The target was a DUF86 domain-containing protein from the Bacteroidota/Chlorobiota group. Its site was a mostly helical surface, with hydrophobic side chains bordered by acidic ones.

Target sequence: MSKRDDRLLLQDMAEAVDKILRYTEGRSFDQWQGDEFLQDAVIRNFEVIGEACRHLSHALTREHPDIDWGGIRDFRNLLVHEYFGVDATIVWEILSTDLPKLRTRLHELVGR

Starting design, a 68-residue minibinder: MRREFVRRAVRAISNNASEEEVAEILRSYLGPEDEDPIDEFVEAYEENRDNHIAVYLLLMRFLREVEQ

Here is the predicted structure of the unmutated complex.
């Protein structure tokens, strides 16, 4: 993997995170819980994030050990393993805790 | 309530809360006298606490186990 390939992958990840946060902006938990189309759109973007992360070079991930790259890859496993039983409440809370932190770091990496 | 439990649990995990704090949150959901699922979770939490996503998977398994 080249540094240019890593940059494109990071851009894909950042764009997917931005979409998730934009899609859920201004929504309540009740609206989230009752909106299967929104949930599916969010889940699809988590899959994009995890898939792109799998292709990042080891050099990039070693350079930034503060980011939980293993955990980001596991987002896909979280969603795929639990596809028909995905816990909407846990996903909703991740959107307010871990996802904004990831957005900040991805945009920093892309902007360098 | 389930939503409030999940909120407390996810926040505690994301802030790397102590095993004792996490156990207390789990007890608040299960009620008194069912320590076995809590002990199992806390042991796994202790082993995996640096990987929040792994712990969120553990939390989903905990909920599935205790809610069946």
């Amino acid at each position: 993997m080249s540094k240019r390939d890593d940059r494109l992958l990071l851009q894909d990840m950042a764009e997917a995170v931005d979409k998730i946060l934009r899609y859920t902006e201004g929504r309540s938990f009740d609206q989230w819980q009752g909106d299967e189309f929104l949930q599916d759109a969010v889940i699809r973007n988590f899959e994009v994030i995890g898939e792109a992360c799998r292709h990042l070079s080891h050099a990039l991930t070693r350079e930034h050990p503060d980011i939980d790259w293993g955990g980001i890859r596991d987002f896909r496993n979280l969603l795929v393993h639990e596809y028909f039983g995905v816990d909407a409440t846990i996903v909703w809370e991740i959107l307010s805790t871990d996802l904004p932190k990831l957005r900040t770091r991805l945009h920093e990496l892309v902007g360098r | 309530m389930r939503r409030e439990f999940v909120r407390r649990a996810v926040r505690a995990i994301s802030n790397n809360a102590s095993e004792e704090e996490v156990a207390e949150i789990l007890r608040s959901y299960l009620g008194p006298e069912d320590e076995d699922p809590i002990d199992e979770f806390v042991e796994a939490y202790e082993e995996n606490r640096d990987n929040h996503i792994a712990v969120y998977l553990l939390l989903m398994r905990f909920l599935r186990e205790v809610e069946q």

All structures and binding outcomes described here were predicted by computer, and none was measured.

The binder initially engaged through helices 1 and 4. Helix 1 lay along target T89, I90, E93 and T97, while helix 4 covered target F75, L78, I90 and I94. Each variant was made from the best design so far, the incumbent, and its changes were kept only if it came out ahead.

The first variant, R2Y in helix 1 with L59F in helix 4, came out behind in the prediction. Binder R2 had formed a salt bridge with target D87, and L59 had rested against target I90. The variant could not be placed reliably, so the lost charge pair was only a possible cause.

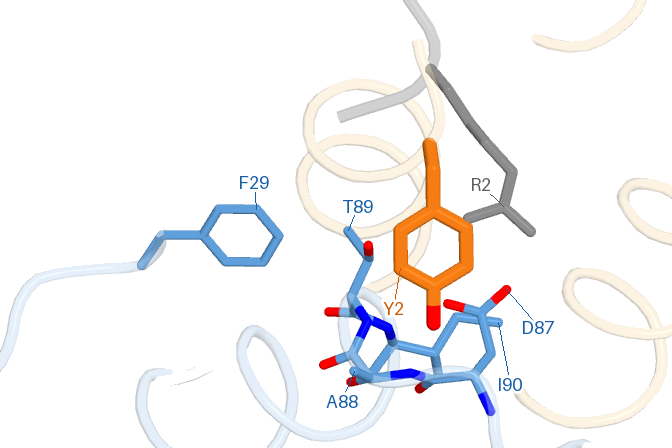
R2Y laid onto the earlier design's pose near target F29, D87 and T89, with the old side chain gray, the new one orange and target residues blue. Each close-up shows one of several predicted models, with close polar atoms joined by dashes; the text counts only contacts that most of the models share.

Pairing L59F with the loop change N51H left the prediction about level. H51 leaned on target D68, which N51 had only grazed, and F59 still met target I90. Phenylalanine thus seemed tolerable, casting suspicion on R2Y in the previous variant.

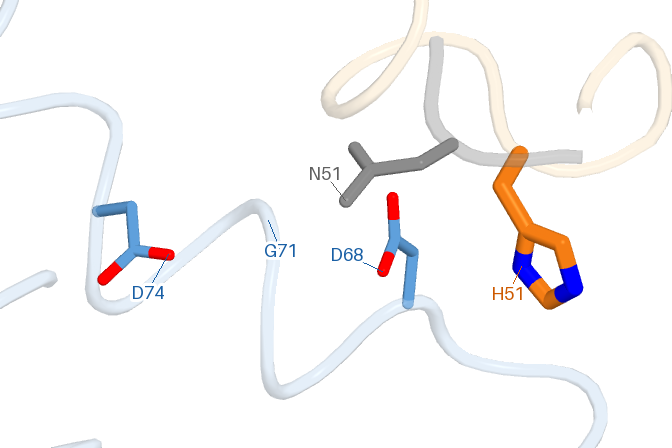
N51H beside target D68, G71 and D74.

I53V and Y56W, both in helix 4, roughly tied with the incumbent. V53 added target L78 to its neighbours. W56 reached target F75 but lacked the tyrosine's hydrogen bond to target D98, so extra hydrophobic contact may have offset a polar loss.

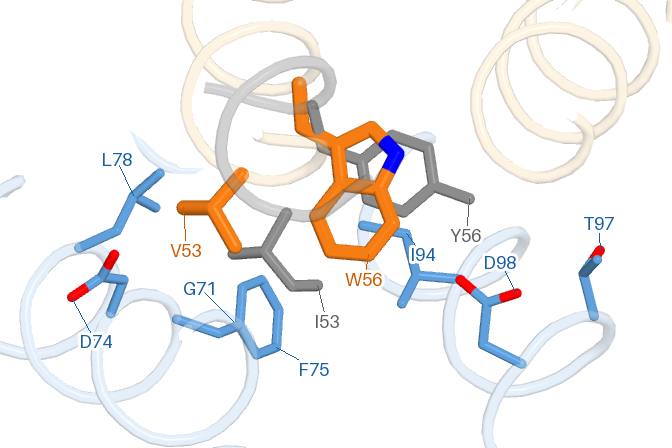
I53V and Y56W among target F75, L78, I94 and D98.

Y56K alone came out far ahead in the prediction and became the incumbent. Like tyrosine, lysine lay against target I94, but it also formed a salt bridge with D98 and a hydrogen bond with T97. Its hydrocarbon stem and charged tip probably suited this border between oily and acidic surface. Nearby, binder I53 left target F75 and gained a backbone hydrogen bond to D68.

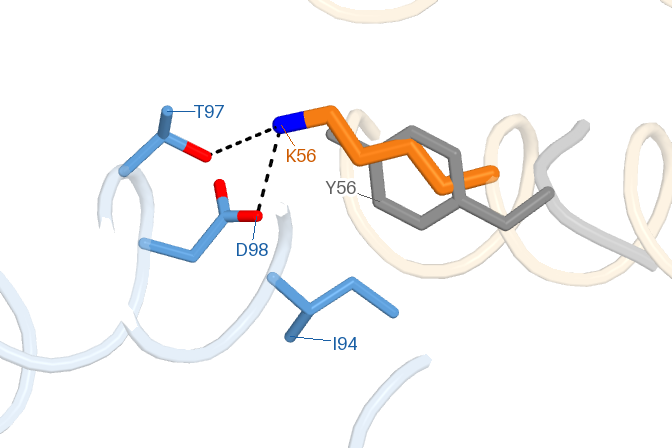
Y56K with target I94, T97 and D98.

With S14Q in helix 1 and I53A, the design fell far behind in the prediction. Binder S14 had only brushed target T97, whereas I53 had fitted against target G71 and D98. Shortening isoleucine may have removed needed support, but there was no dependable model of the complex, and neither change was isolated.

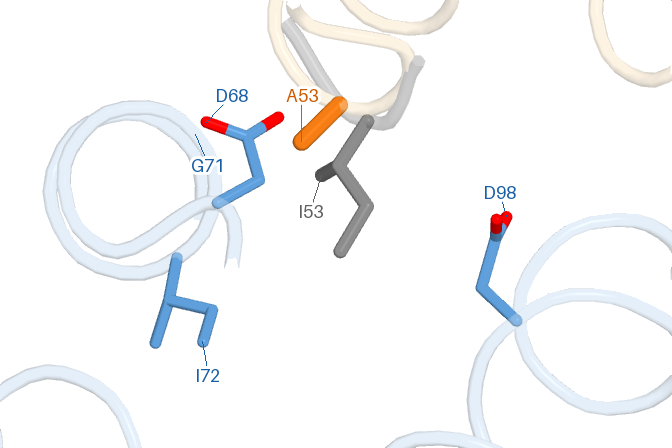
I53A laid onto the earlier design's pose near target D68, G71, I72 and D98.

A54M in helix 4 made little difference to the prediction. Methionine kept the backbone hydrogen bond to target D68 and extended over G70, G71 and D74, while binder R7 lost touch with target E93. Covering more surface was not sufficient here.

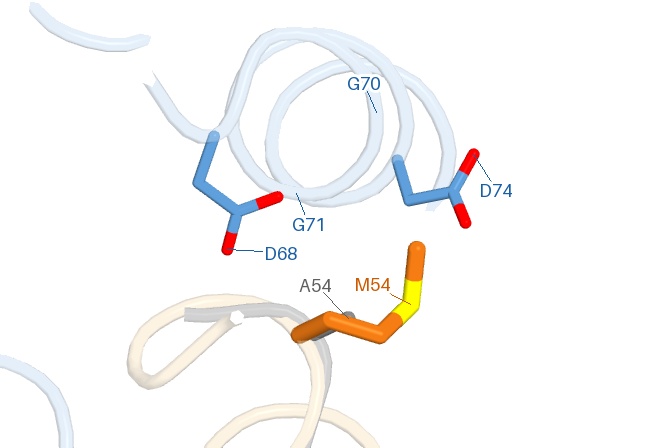
A54M with target D68, G70, G71 and D74.

Further along helix 4, R61N finished about even. It removed the incumbent's salt bridge from R61 to target E82, while another appeared between binder R3 and target D30. Binder R64 also paired with E82, which may have made R61 dispensable.

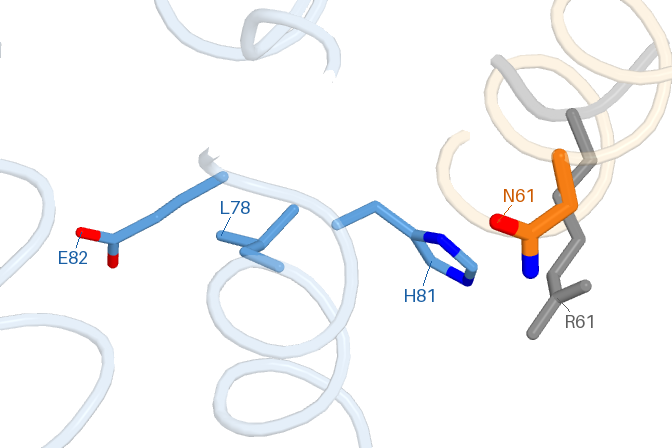
R61N near target L78, H81 and E82.

R64K, near that helix's end, came out level. Arginine had paired with target E82 and touched G85, whereas lysine only skimmed G85. That salt bridge appeared inessential, at least with a positive charge retained.

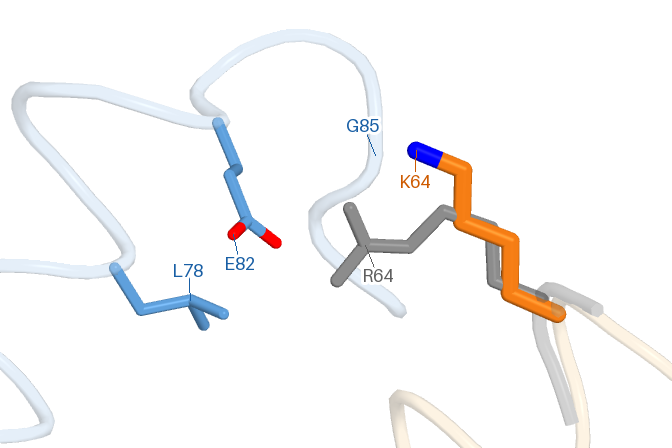
R64K near target L78, E82 and G85.

The prediction put M60Q, in helix 4, ahead, and it was carried forward. Methionine had nestled among target L78, V86, D87 and I90. Glutamine stayed against V86 and hydrogen-bonded to the backbone of target G85 and D87. Similar in length to methionine, it probably helped by offering an amide to the loop's exposed backbone.

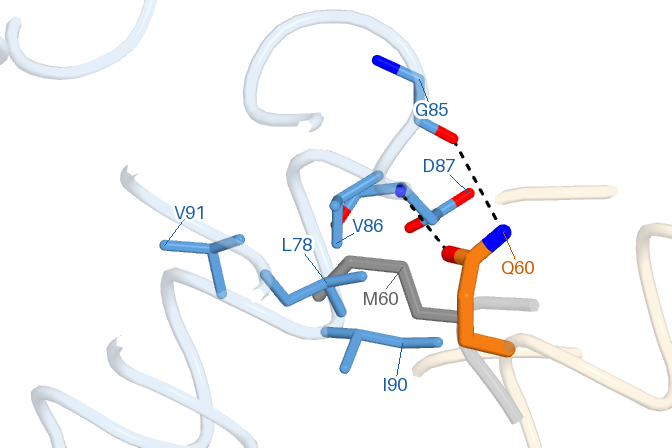
M60Q with target L78, G85, V86, D87 and I90.

Combining I53V with L63D in helix 4 left the variant far behind in the prediction. Binder I53 had touched target G71, I94 and D98, and L63 had adjoined target D87. No trustworthy pose emerged. Since V53 had been tolerated in an earlier setting, repulsion between the new aspartate and D87 seemed the likelier cause.

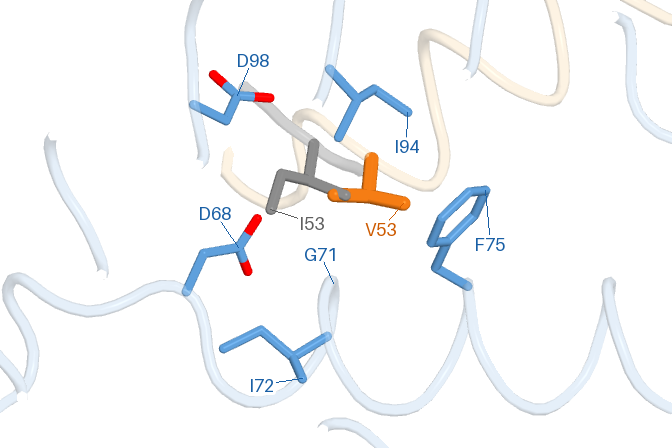
I53V among target D68, G71, I94 and D98.

H52W, at the start of helix 4, came out far behind. Histidine had sat lightly near target D68, D98 and K101. Tryptophan pressed against both aspartates, but binder K56 lost its hydrogen bond to target T97, and I53 lost target I94. The bulky ring may have unseated these more useful neighbours.

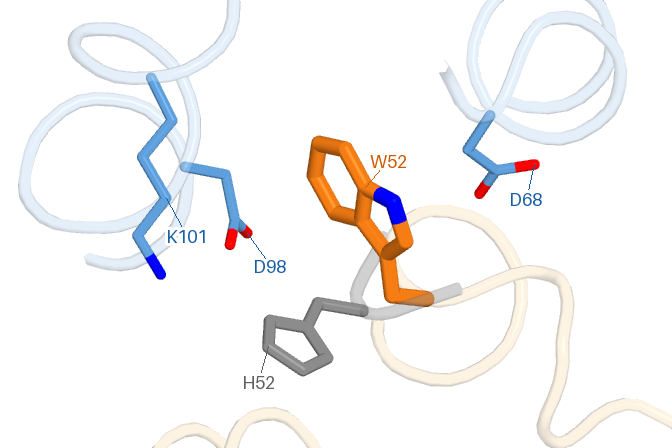
H52W beside target D68, D98 and K101.

R7E in helix 1 and L57V in helix 4 together moved ahead in the prediction, and both were kept. E7 settled against target T89, which arginine had scarcely reached, and V57 retained target D74 and F75. Binder Q60 gained target L78 and I90, suggesting a closer fit, though neither change could be credited separately.

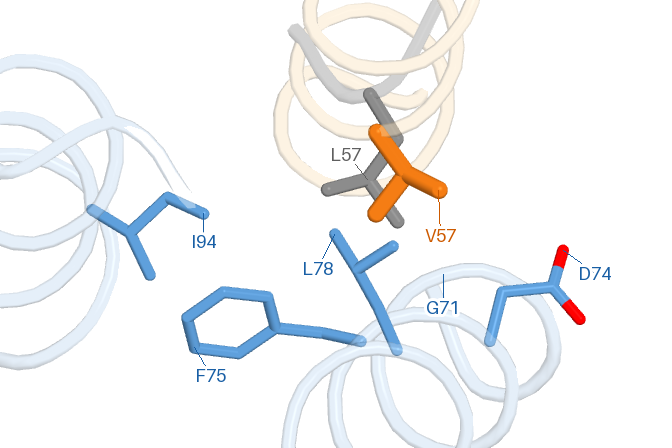
L57V among target D74, F75 and L78.

The reversal E7R, made with Q60D, came out behind. R7 formed a salt bridge with target E93, while binder S14 lost its hydrogen bond to that residue. D60 still bonded to the backbone of target D87 but no longer to G85. Aspartate may have been too short, or unwelcome beside an acidic loop, although the reversal could also have contributed.

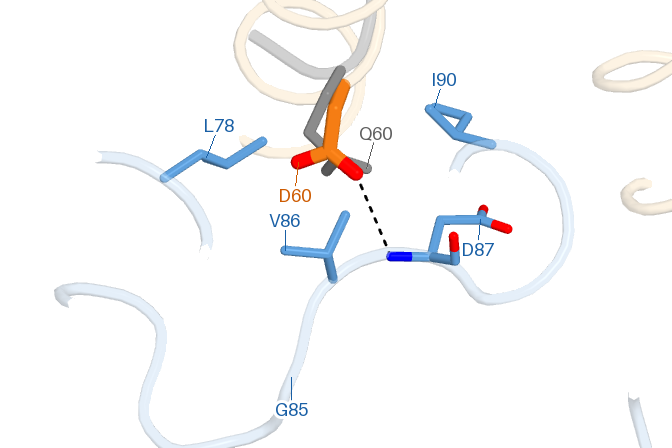
Q60D with target L78, G85, D87 and I90.

A variant carrying S14A and V57A landed behind the incumbent in the prediction. A14 had no hydroxyl to bond with target E93, and A57 touched target L78 instead of D74 and F75. Either loss could have been responsible.

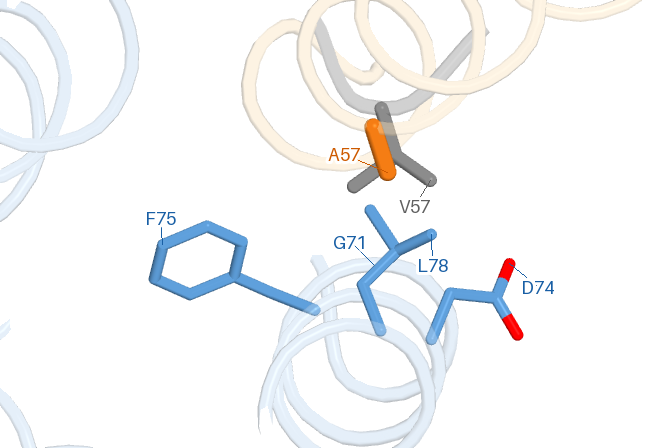
V57A near target D74, F75 and L78.

A54M and L59F, now tried together, came out ahead in the prediction and entered the incumbent. M54 again spread across target G70, G71 and D74, where the glycines left room for a long side chain, and F59 stayed against target I90. Neither change had brought an advance earlier, so the gain may have depended on their pairing or on the changes kept in between.

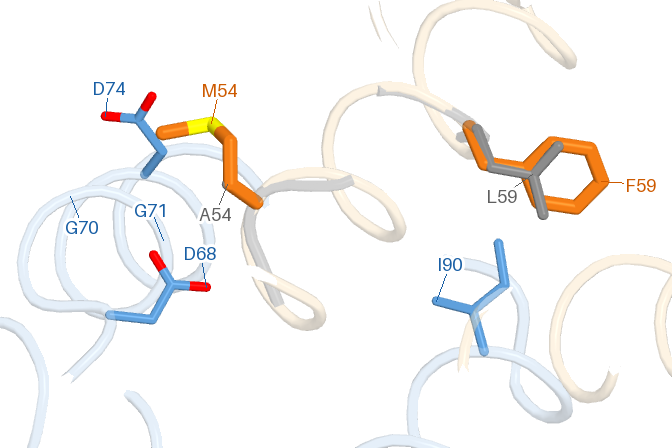
A54M and L59F with target G70, G71, D74 and I90.

The loop changes M1G and N51K left the prediction essentially unchanged. Binder position 1 had no lasting contact in either form, and K51 touched target D68 as asparagine had, without forming a salt bridge.

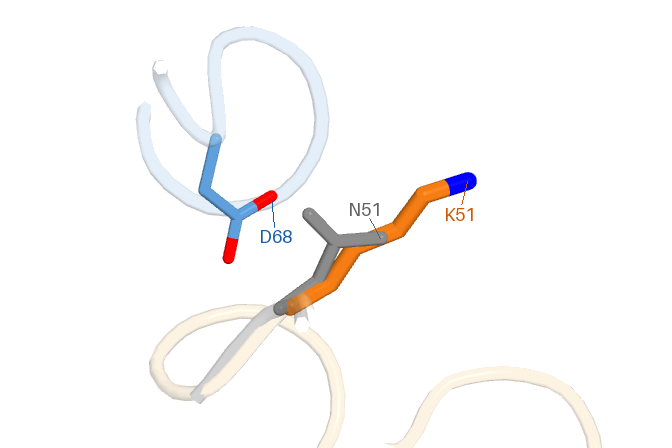
N51K beside target D68.

R3Q in helix 1, with H52T, drew level. Q3 stayed against target F29, exchanging a salt bridge with D30 for a hydrogen bond with Q33. The small T52 bonded to target D98, while binder I53 lost target I94. These trades may have cancelled out.

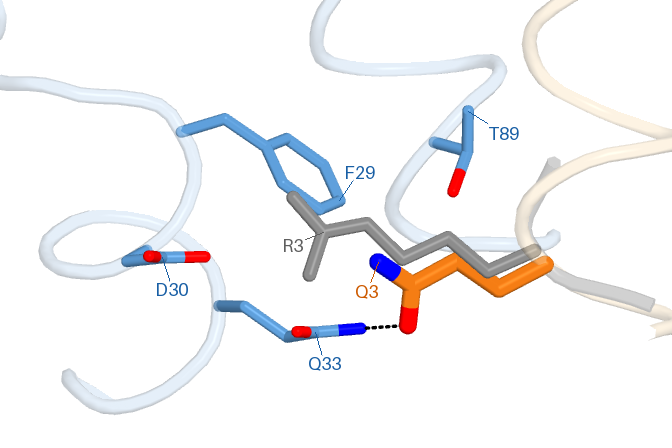
R3Q with target F29, D30 and Q33.

S14H with R64V came out behind in the prediction. H14 touched target T97 but lacked serine's hydrogen bonds to E93 and T97. V64 gave up a salt bridge with target E82 and hydrogen bonds to the backbone of E82 and G85. Losing polar links at both ends of the interface plausibly explained the result.

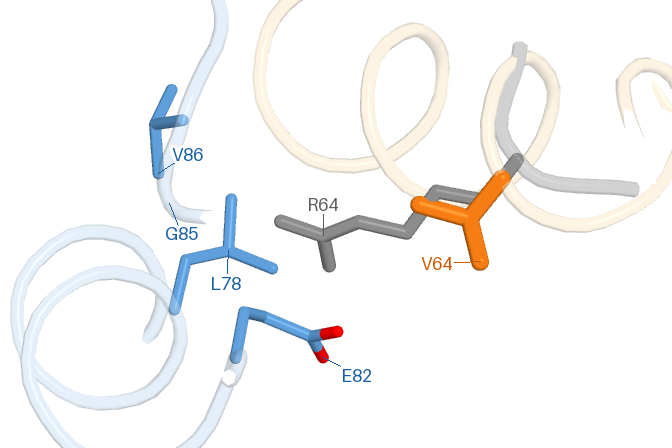
R64V near target E82, G85 and V86.

E7D and K56I put the design far behind in the prediction. The shorter D7 hardly reached target T89. I56 lay against target I90, E93 and I94 but could neither pair with D98 nor bond to T97. Given the effect of Y56K alone, losing lysine's charged tip was probably the main cost.

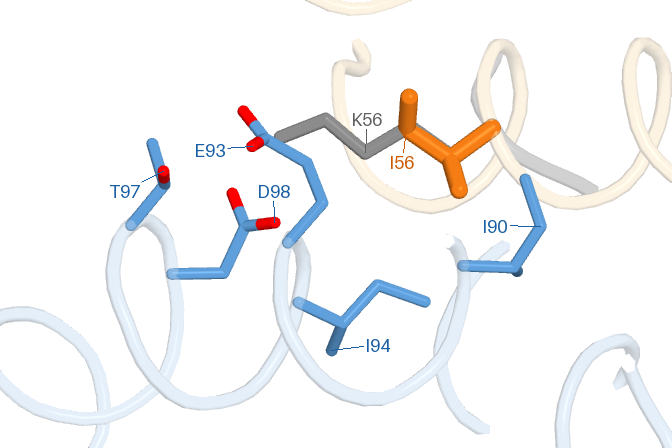
K56I among target I90, E93, I94, T97 and D98.

The best design overall carried R7E, A54M, Y56K, L57V, L59F and M60Q. It came out far ahead of the start in the prediction, with a confidently modelled interface.

Final sequence: MRREFVERAVRAISNNASEEEVAEILRSYLGPEDEDPIDEFVEAYEENRDNHIMVKVLFQRFLREVEQ

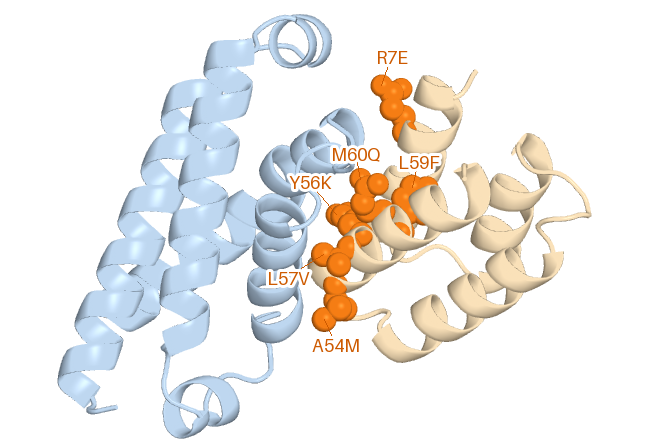
The final complex, with the target pale blue, the binder pale orange and side chains that differ from the start as orange spheres.

Against this target, the predictions favored a helix 4 that covered the hydrophobic patch and offered polar tips to its edges. The clearest preferences were lysine at binder position 56, crossing target I94 to reach T97 and D98, and glutamine at 60, bonding to the backbone of target G85 and D87. Paired changes gave less certain support to hydrophobic side chains at binder 53, 54, 57 and 59, and to R2, E7 and S14 in helix 1. Binder positions 1, 3, 51 and 61 tolerated the replacements tried, and 64 accepted lysine. The predictions disfavored tryptophan at binder 52 and, with the caution due to paired changes, alanine at 53 or 57, a purely hydrophobic residue at 56 or 64, and aspartate at 60 or 63 beside target D87.